The starting design was an 80-residue minibinder set against bacterial dephospho-CoA kinase, the enzyme that completes coenzyme A synthesis. All structures were computer models, and effects on binding were predicted from them rather than measured.

Target sequence: MLVIGLTGGIGTGKSEVARLLKAQGAALVGADELGHEAYKPQSKGWHQVVEAFGPEVLTSSGEVDRQTLGKIVFADRAKLEALNRIVHPLIGEAIRDRIGVLAQKGTAVVVVEAALLLEAGWDVHVDEIWVTVAAEDEAVARAVSRGRLTEEEARVRVRSQMAQEDRVERASVVIDNNGSLEELQGRIASLWRQRIDQKP

Starting design: MGERTIRVGDATYTLSFYRDEDGESGVSLSSDRPISPRFQRAVVSAMRLAFPFLYPDEGDFEQAAKDHEQALREFLEEER

A model of the two together, with the target as the first chain:
């Protein structure tokens, strides 16, 4: 089984590449979806949050009050970092567990789709890191076209994230998305044949 | 979208919380003065890592922006 970690910046087409890989036969694991389970009452994450921040971050029903927790951690940089040290390893464990389930089902290819793959350290769970890239002007143009943004607003968003060259340094495969959807689709089909369909 | 603009000295900083067209949550920082790309990314990275888990609904983004004002001031003081 091949496990691909798929990441990329705003406007580089990460979600489109994930969709194309699924169409080729990959199973998708979305890291953001696994995050919703992190705070369930009596979960490991719930206990760690209560231990770190006290029971005052709970609602009357015993759920984590996300707004109260947010006010606490975003007023204090050290507490923000403490929350991140709790949440991201828990999601990493969920990713690993999901991959294990797919492996037992005989899944050939798994794609872990995560915008924060590298920042959160989840790349330790994957065999290959695939990075979508686009020229800044193209990424900005796509964000403007899709997001009802000014060019300036889109450029601020693109430049606020992890630098594309830092992602590329970590990449096993770089997927250039400066062209049409048809060109991207052809690139993905070719990569699939080269790295996955190589069965004797 | 949620947004807060603050003034520190003679500079204005805008912190924005949004969900993009692909449904992914994001944070951006801008200023009417040049800011170091390294500093900009450090602030955004710290906030972006926690943000989507604390504010899952777009209705909460205005409150997220309000809640981050003090943290942004602390980051700016350290940049000094």
């Amino acid at each position: 089984m091949l496990v691909i970690g798929l990441t990329g910046g705003i406007g580089t087409g990460k979600s489109e590449v994930a969709r194309l890989l699924k169409a080729q036969g990959a199973a998708l694991v979305g890291a953001d979806e696994l995050g919703h389970e992190a705070y369930k009452p009596q979960s490991k994450g719930w206990h760690q949050v209560v231990e770190a921040f006290g029971p005052e971050v709970l609602t009357s029903s015993g759920e984590v009050d996300r707004q109260t927790l947010g006010k606490i951690v975003f007023a204090d940089r050290a507490k923000l970092e403490a929350l991140n040290r709790i949440v991201h390893p828990l999601i990493g464990e969920a990713i690993r567990d999901r991959i294990g389930v797919l492996a037992q089902k005989g899944t050939a290819v798994v794609v872990v789709e995560a915008a924060l793959l590298l920042e959160a350290g989840w790349d330790v769970h994957v065999d290959e890191i695939w990075v979508t890239v686009a020229a800044e002007d193209e990424a900005v143009a796509r964000a403007v076209s899709r997001g009802r943004l000014t060019e300036e607003e889109a450029r601020v968003r693109v430049r606020s994230q992890m630098a594309q060259e830092d992602r590329v340094e970590r990449a096993s495969v770089v997927i250039d998305n400066n062209g049409s959807l048809e060109e991207l689709q052809g690139r993905i089909a070719s990569l699939w044949r080269q790295r996955i369909d190589q069965k004797p | 979208m949620g947004e807060r603009t603050i003034r520190v000295g003679d500079a204005t900083y805008t912190l924005s919380f949004y969900r993009d067209e692909d449904g992914e949550s994001g944070v951006s920082l801008s200023s009417d003065r040049p800011i170091s790309p390294r500093f900009q990314r450090a602030v955004v990275s710290a906030m972006r890592l926690a943000f989507p888990f604390l504010y899952p609904d777009e209705g909460d983004f205005e409150q997220a922006a309000k809640d981050h004002e003090q943290a942004l001031r602390e980051f700016l003081e350290e940049e000094r």

The binder's first helix lay at the centre of the interface, with L49 against target H88 and L116, and L54 against target L69, F74 and L83. Its second helix ran past target F74 and R77. Its strands met target V156, R157 and S160, and the loop between them reached target R146. Each new design was made from, and compared with, the best so far, called the template.

E74Q+F75M left predicted binding about the same. Binder Q74 kept the hydrogen bond to the backbone of target R77 and added one to that of target A75, while methionine took over the ring's packing against target R77. The template stayed as it was.

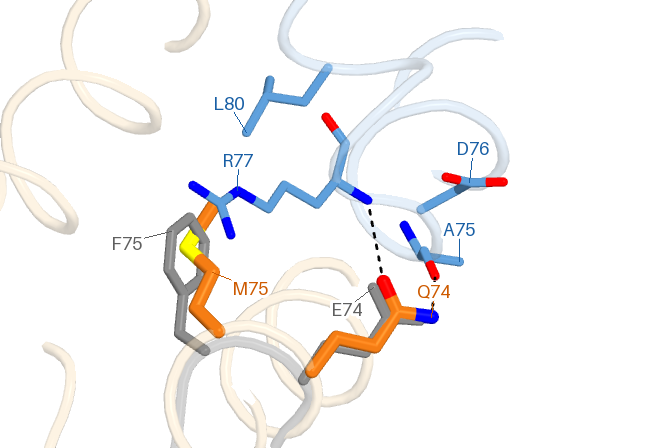
E74Q+F75M near target A75, D76, R77 and L80, with old side chains gray, new ones orange and target residues blue. In every panel, a dashed line is a polar contact in that particular model; the text goes by what most predictions agree on, which may be fewer bonds.

With Y18Q+H68L, the modelled interaction became much weaker. Binder Y18 had rested on target R157, and binder H68 on target F74. The variant could not be placed reliably, so the loss of either ring may have been responsible.

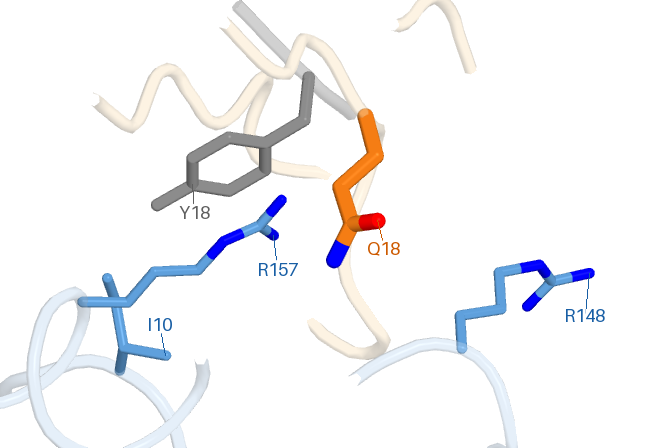
Y18Q beside target I10, R148 and R157.

L29F made no appreciable difference to the prediction. This position on the third strand hydrogen-bonded to target S160 through its backbone, a contact that phenylalanine preserved.

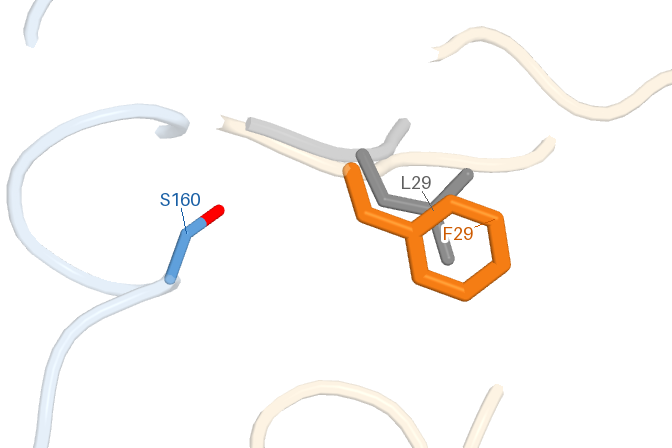
L29F next to target S160.

D22L+L54M was predicted to bind far more weakly. Leucine could not keep the loop's salt bridge to target R146, and methionine put a more flexible chain at the hydrophobic patch of target L69, F74 and L83. No dependable pose emerged, and the two effects could not be separated.

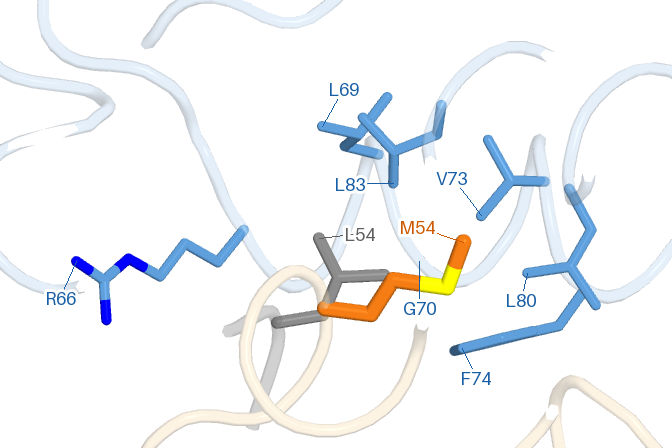
L54M laid onto the template's pose, among target L69, G70, F74 and L83.

After F53I, predicted binding was essentially unchanged. The smaller side chain on the first helix still touched target Y39 and V87 but no longer reached target G35 or I91, suggesting that those contacts were dispensable.

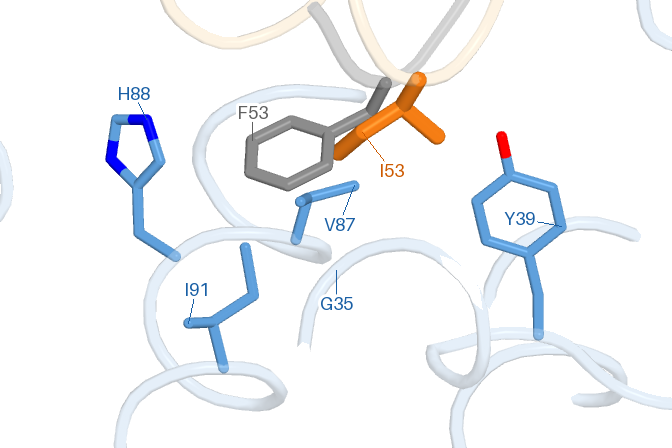
F53I with target G35, Y39, V87 and I91.

E21I+D22G greatly weakened the modelled interaction. Both acidic loop residues had met target R146, and without them the binder's placement was uncertain. Lost charge pairing or the added flexibility of glycine could have contributed.

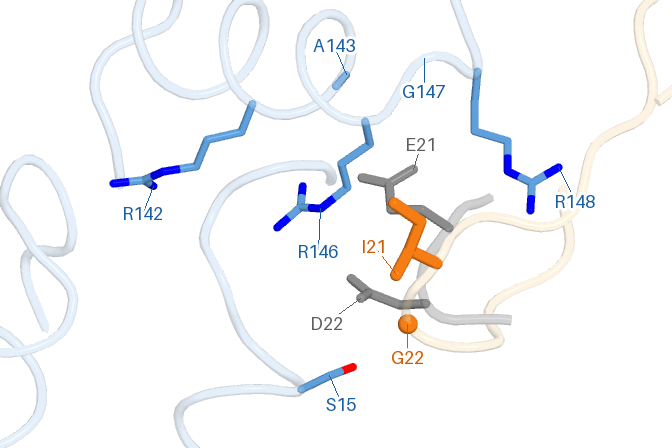
E21I+D22G near target S15, R142 and R146.

S45Y was predicted to bind more tightly, and this design became the template. Serine had made no steady contact from the first helix, whereas tyrosine reached target L116, E119 and A120, probably covering surface that serine was too short to bury. Nearby, binder R48 gained a salt bridge to target D32, and binder L49 gained packing against target N84 and V87.

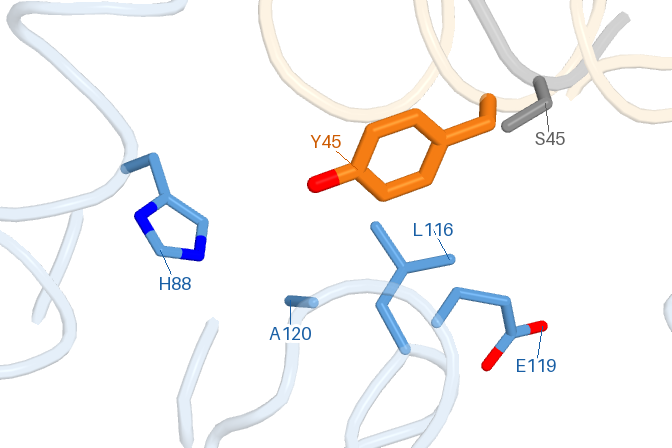
S45Y beside target L116, E119 and A120.

M1W+E21L gave a much weaker modelled interaction. Binder M1 had only grazed target R157, and tryptophan found no steady partner. Leucine extended the loop's packing from target R146 to target R142 and A143, but binder Y18 lost target I10 and binder A50 lost target F74. These mixed changes did not clearly explain so large a drop.

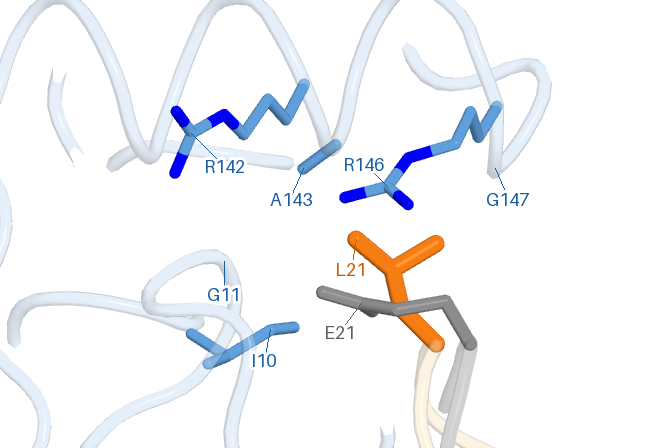
E21L with target R142, A143 and R146.

E21M+H68S made the modelled interaction much stronger, and both replacements joined S45Y in the template. Where glutamate had touched target R146, methionine also lay against target G11, R142 and A143. Serine kept the second helix's contact with target F74, which binder F17 now reached too, while binder F53 gained target V64 and R66. Methionine may have fitted the loop's site better, or the smaller serine may have let its neighbours settle; neither was tested alone.

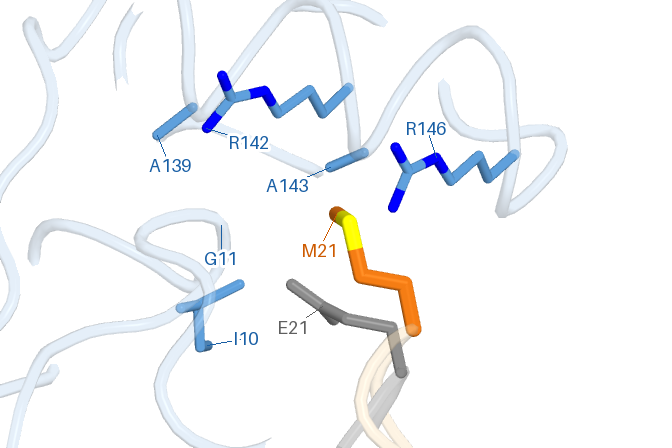
E21M with target G11, R142, A143 and R146.

The L49F+A71F design was predicted to bind more weakly. Binder F49 kept the same partners as leucine, including target H88 and W122. Binder F71 reached target R77 and L80 but gave up alanine's packing and backbone hydrogen bond with target F74, and the salt bridge from binder R48 to target D32 disappeared. Extra bulk at either position may have shifted the helices.

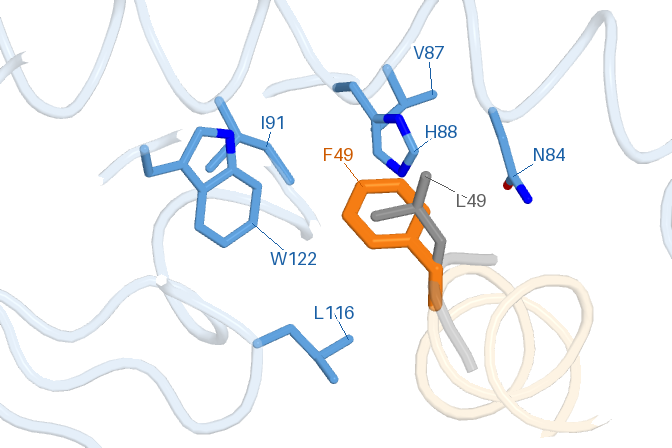
L49F among target N84, V87, H88, L116 and W122.

L29D sharply weakened predicted binding. Leucine's backbone had bonded to target S160, but with aspartate the model found no convincing arrangement. Since phenylalanine had been tolerated, a hydrophobic side chain was probably needed to hold the strand in place, even though the contact itself used the backbone.

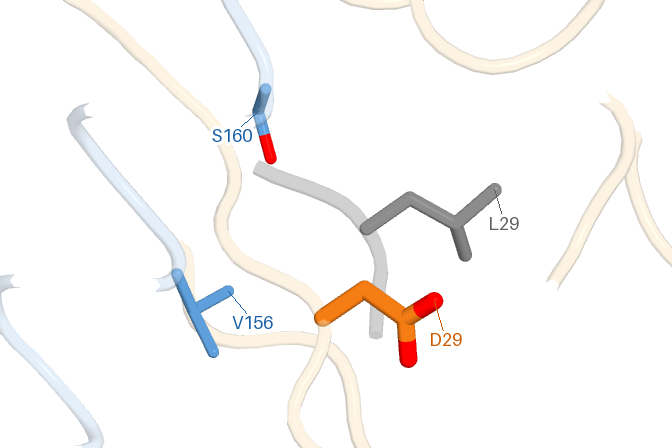
L29D laid onto the template's pose, near target V156 and S160.

For Y18T+Y45K, the prediction was far weaker binding. Threonine lost target I10 and only brushed target R157, while lysine kept just a glancing contact with target E119. The third strand also lost its bond to target S160. A possible charge attraction apparently could not make up for losing both broad aromatic surfaces.

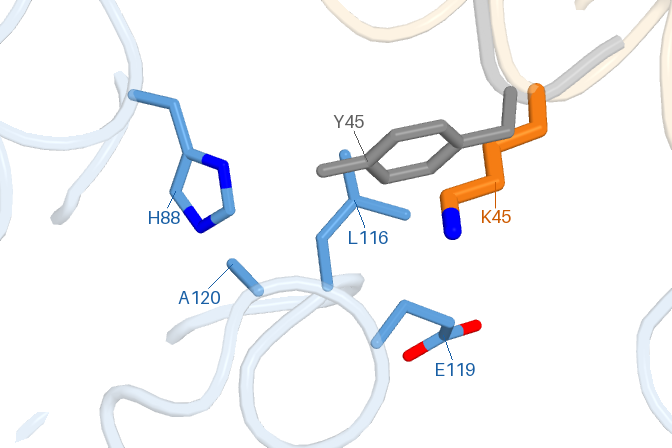
Y45K beside target L116, E119 and A120.

Y55Q left the modelled interaction much weaker. From the loop between the helices, tyrosine had packed against target G70 and F74 and hydrogen-bonded to the backbone of that glycine. Glutamine bonded to target H36 instead, which seemed a poor substitute for a ring that supplied both packing and a hydrogen bond at the original site.

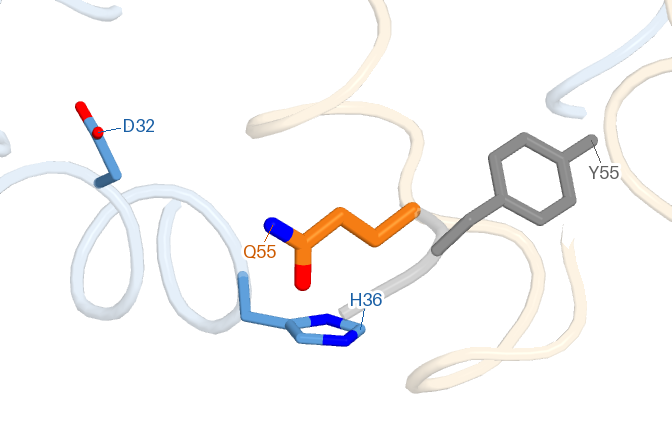
Y55Q near target D32 and H36, with the old binder laid onto the new pose.

With M47F, the modelled interaction grew stronger, and the replacement was carried into the template. Both side chains reached from the first helix to target F74 and L80, but the rigid ring probably filled this hydrophobic site better. On the second helix, binder D67 gained contact with target F74, and binder A71 with target D76.

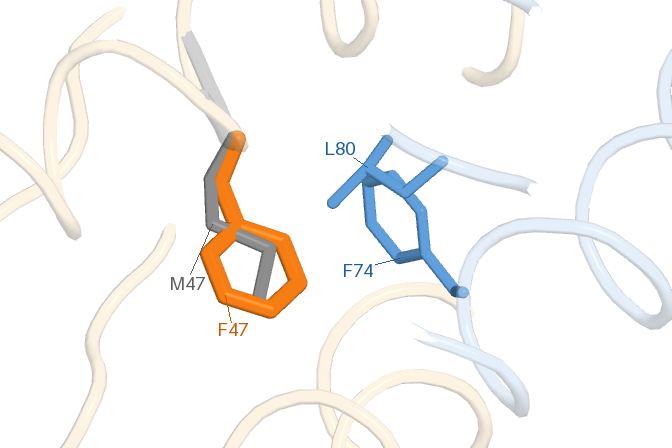
M47F against target F74 and L80.

D67A was predicted to bind much more weakly. Alanine still touched target F74 but lost target K71, whose positive charge may have suited aspartate. Binder Y45 and F53 also lost some packing, so the effect appeared to spread across the interface.

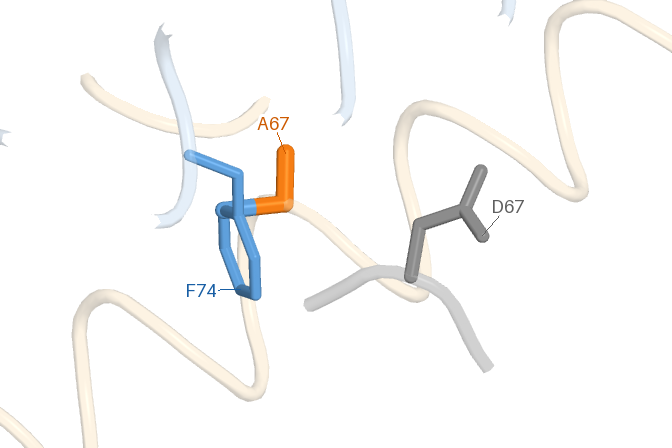
D67A beside target F74, with the old binder laid onto the new pose.

L54Y weakened the modelled interaction severely. Leucine had nestled among target L69, G70, F74 and L83, and the variant had no trustworthy placement. The pocket was probably too tight or too nonpolar for tyrosine.

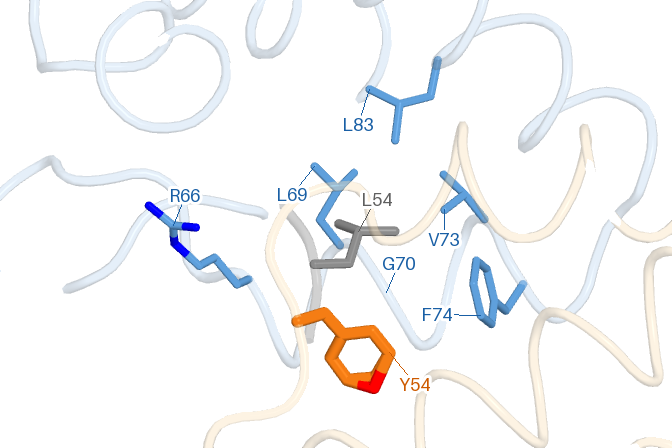
L54Y laid onto the template's pose, among target L69, G70, F74 and L83.

M21E+Q63E came out about level in predicted binding and was not adopted. The restored loop glutamate touched target R146 and G147 but lost target R142, while binder E63 turned a faint contact with target K71 into a salt bridge. A loss and a gain may have cancelled, or methionine may have mattered little in the earlier pair.

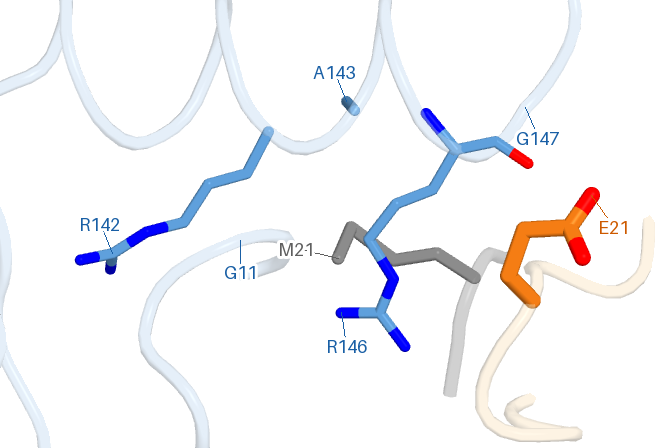
M21E with target R142, R146 and G147.

Under A46H+F75Y, the modelled interaction held steady, and the template was kept. Histidine retained the backbone hydrogen bond to target N84 and added packing against target E81. Tyrosine stayed on target R77 and hydrogen-bonded to target E81. New polar contacts can yield little, perhaps here because they displaced bonds to water.

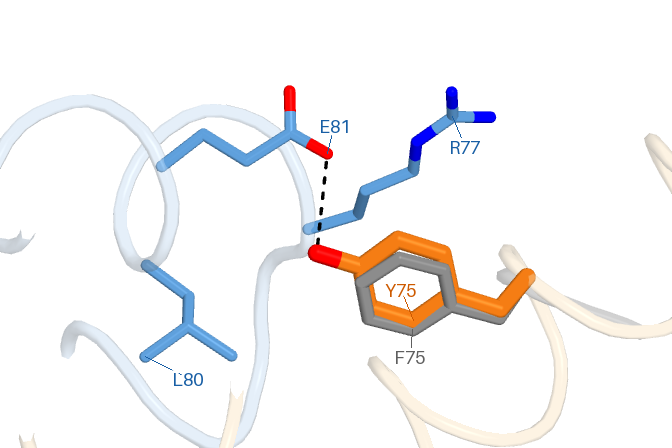
F75Y near target R77, L80 and E81.

The best design overall carried E21M+S45Y+M47F+H68S and was predicted to bind far more tightly than the start, with a confidently modelled interface.

Final design: MGERTIRVGDATYTLSFYRDMDGESGVSLSSDRPISPRFQRAVVYAFRLAFPFLYPDEGDFEQAAKDSEQALREFLEEER

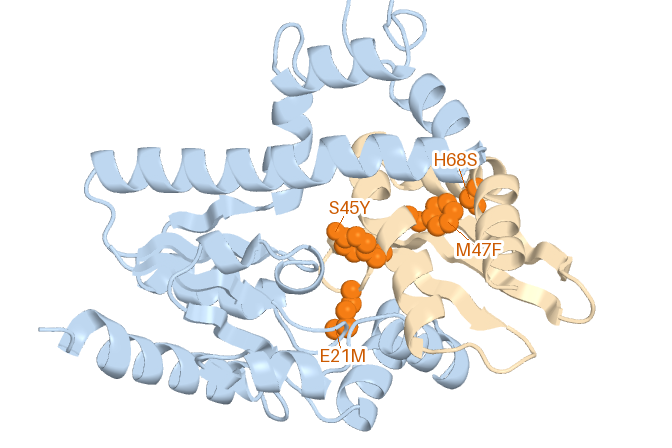
The whole final complex, with the target pale blue, the binder pale orange and the side chains of E21M+S45Y+M47F+H68S as orange spheres.

For this target, the predictions favored close hydrophobic packing around its F74, supplied by the binder's phenylalanine at 47, leucine at 54 and tyrosine at 55, with aspartate at 67 beside target K71. They also favored tyrosine at binder position 45, covering target L116, E119 and A120, and a hydrophobic residue at binder position 29. Binder M21 and S68 were supported only as a pair, and the case for keeping binder Y18, D22, L49 and A71 likewise rested on paired replacements. Binder positions 46, 53, 63, 74 and 75 tolerated the changes tried. The predictions argued against a bulky polar ring at binder position 54, a negative charge at 29, and exchanging the contacting tyrosines for nonaromatic polar side chains.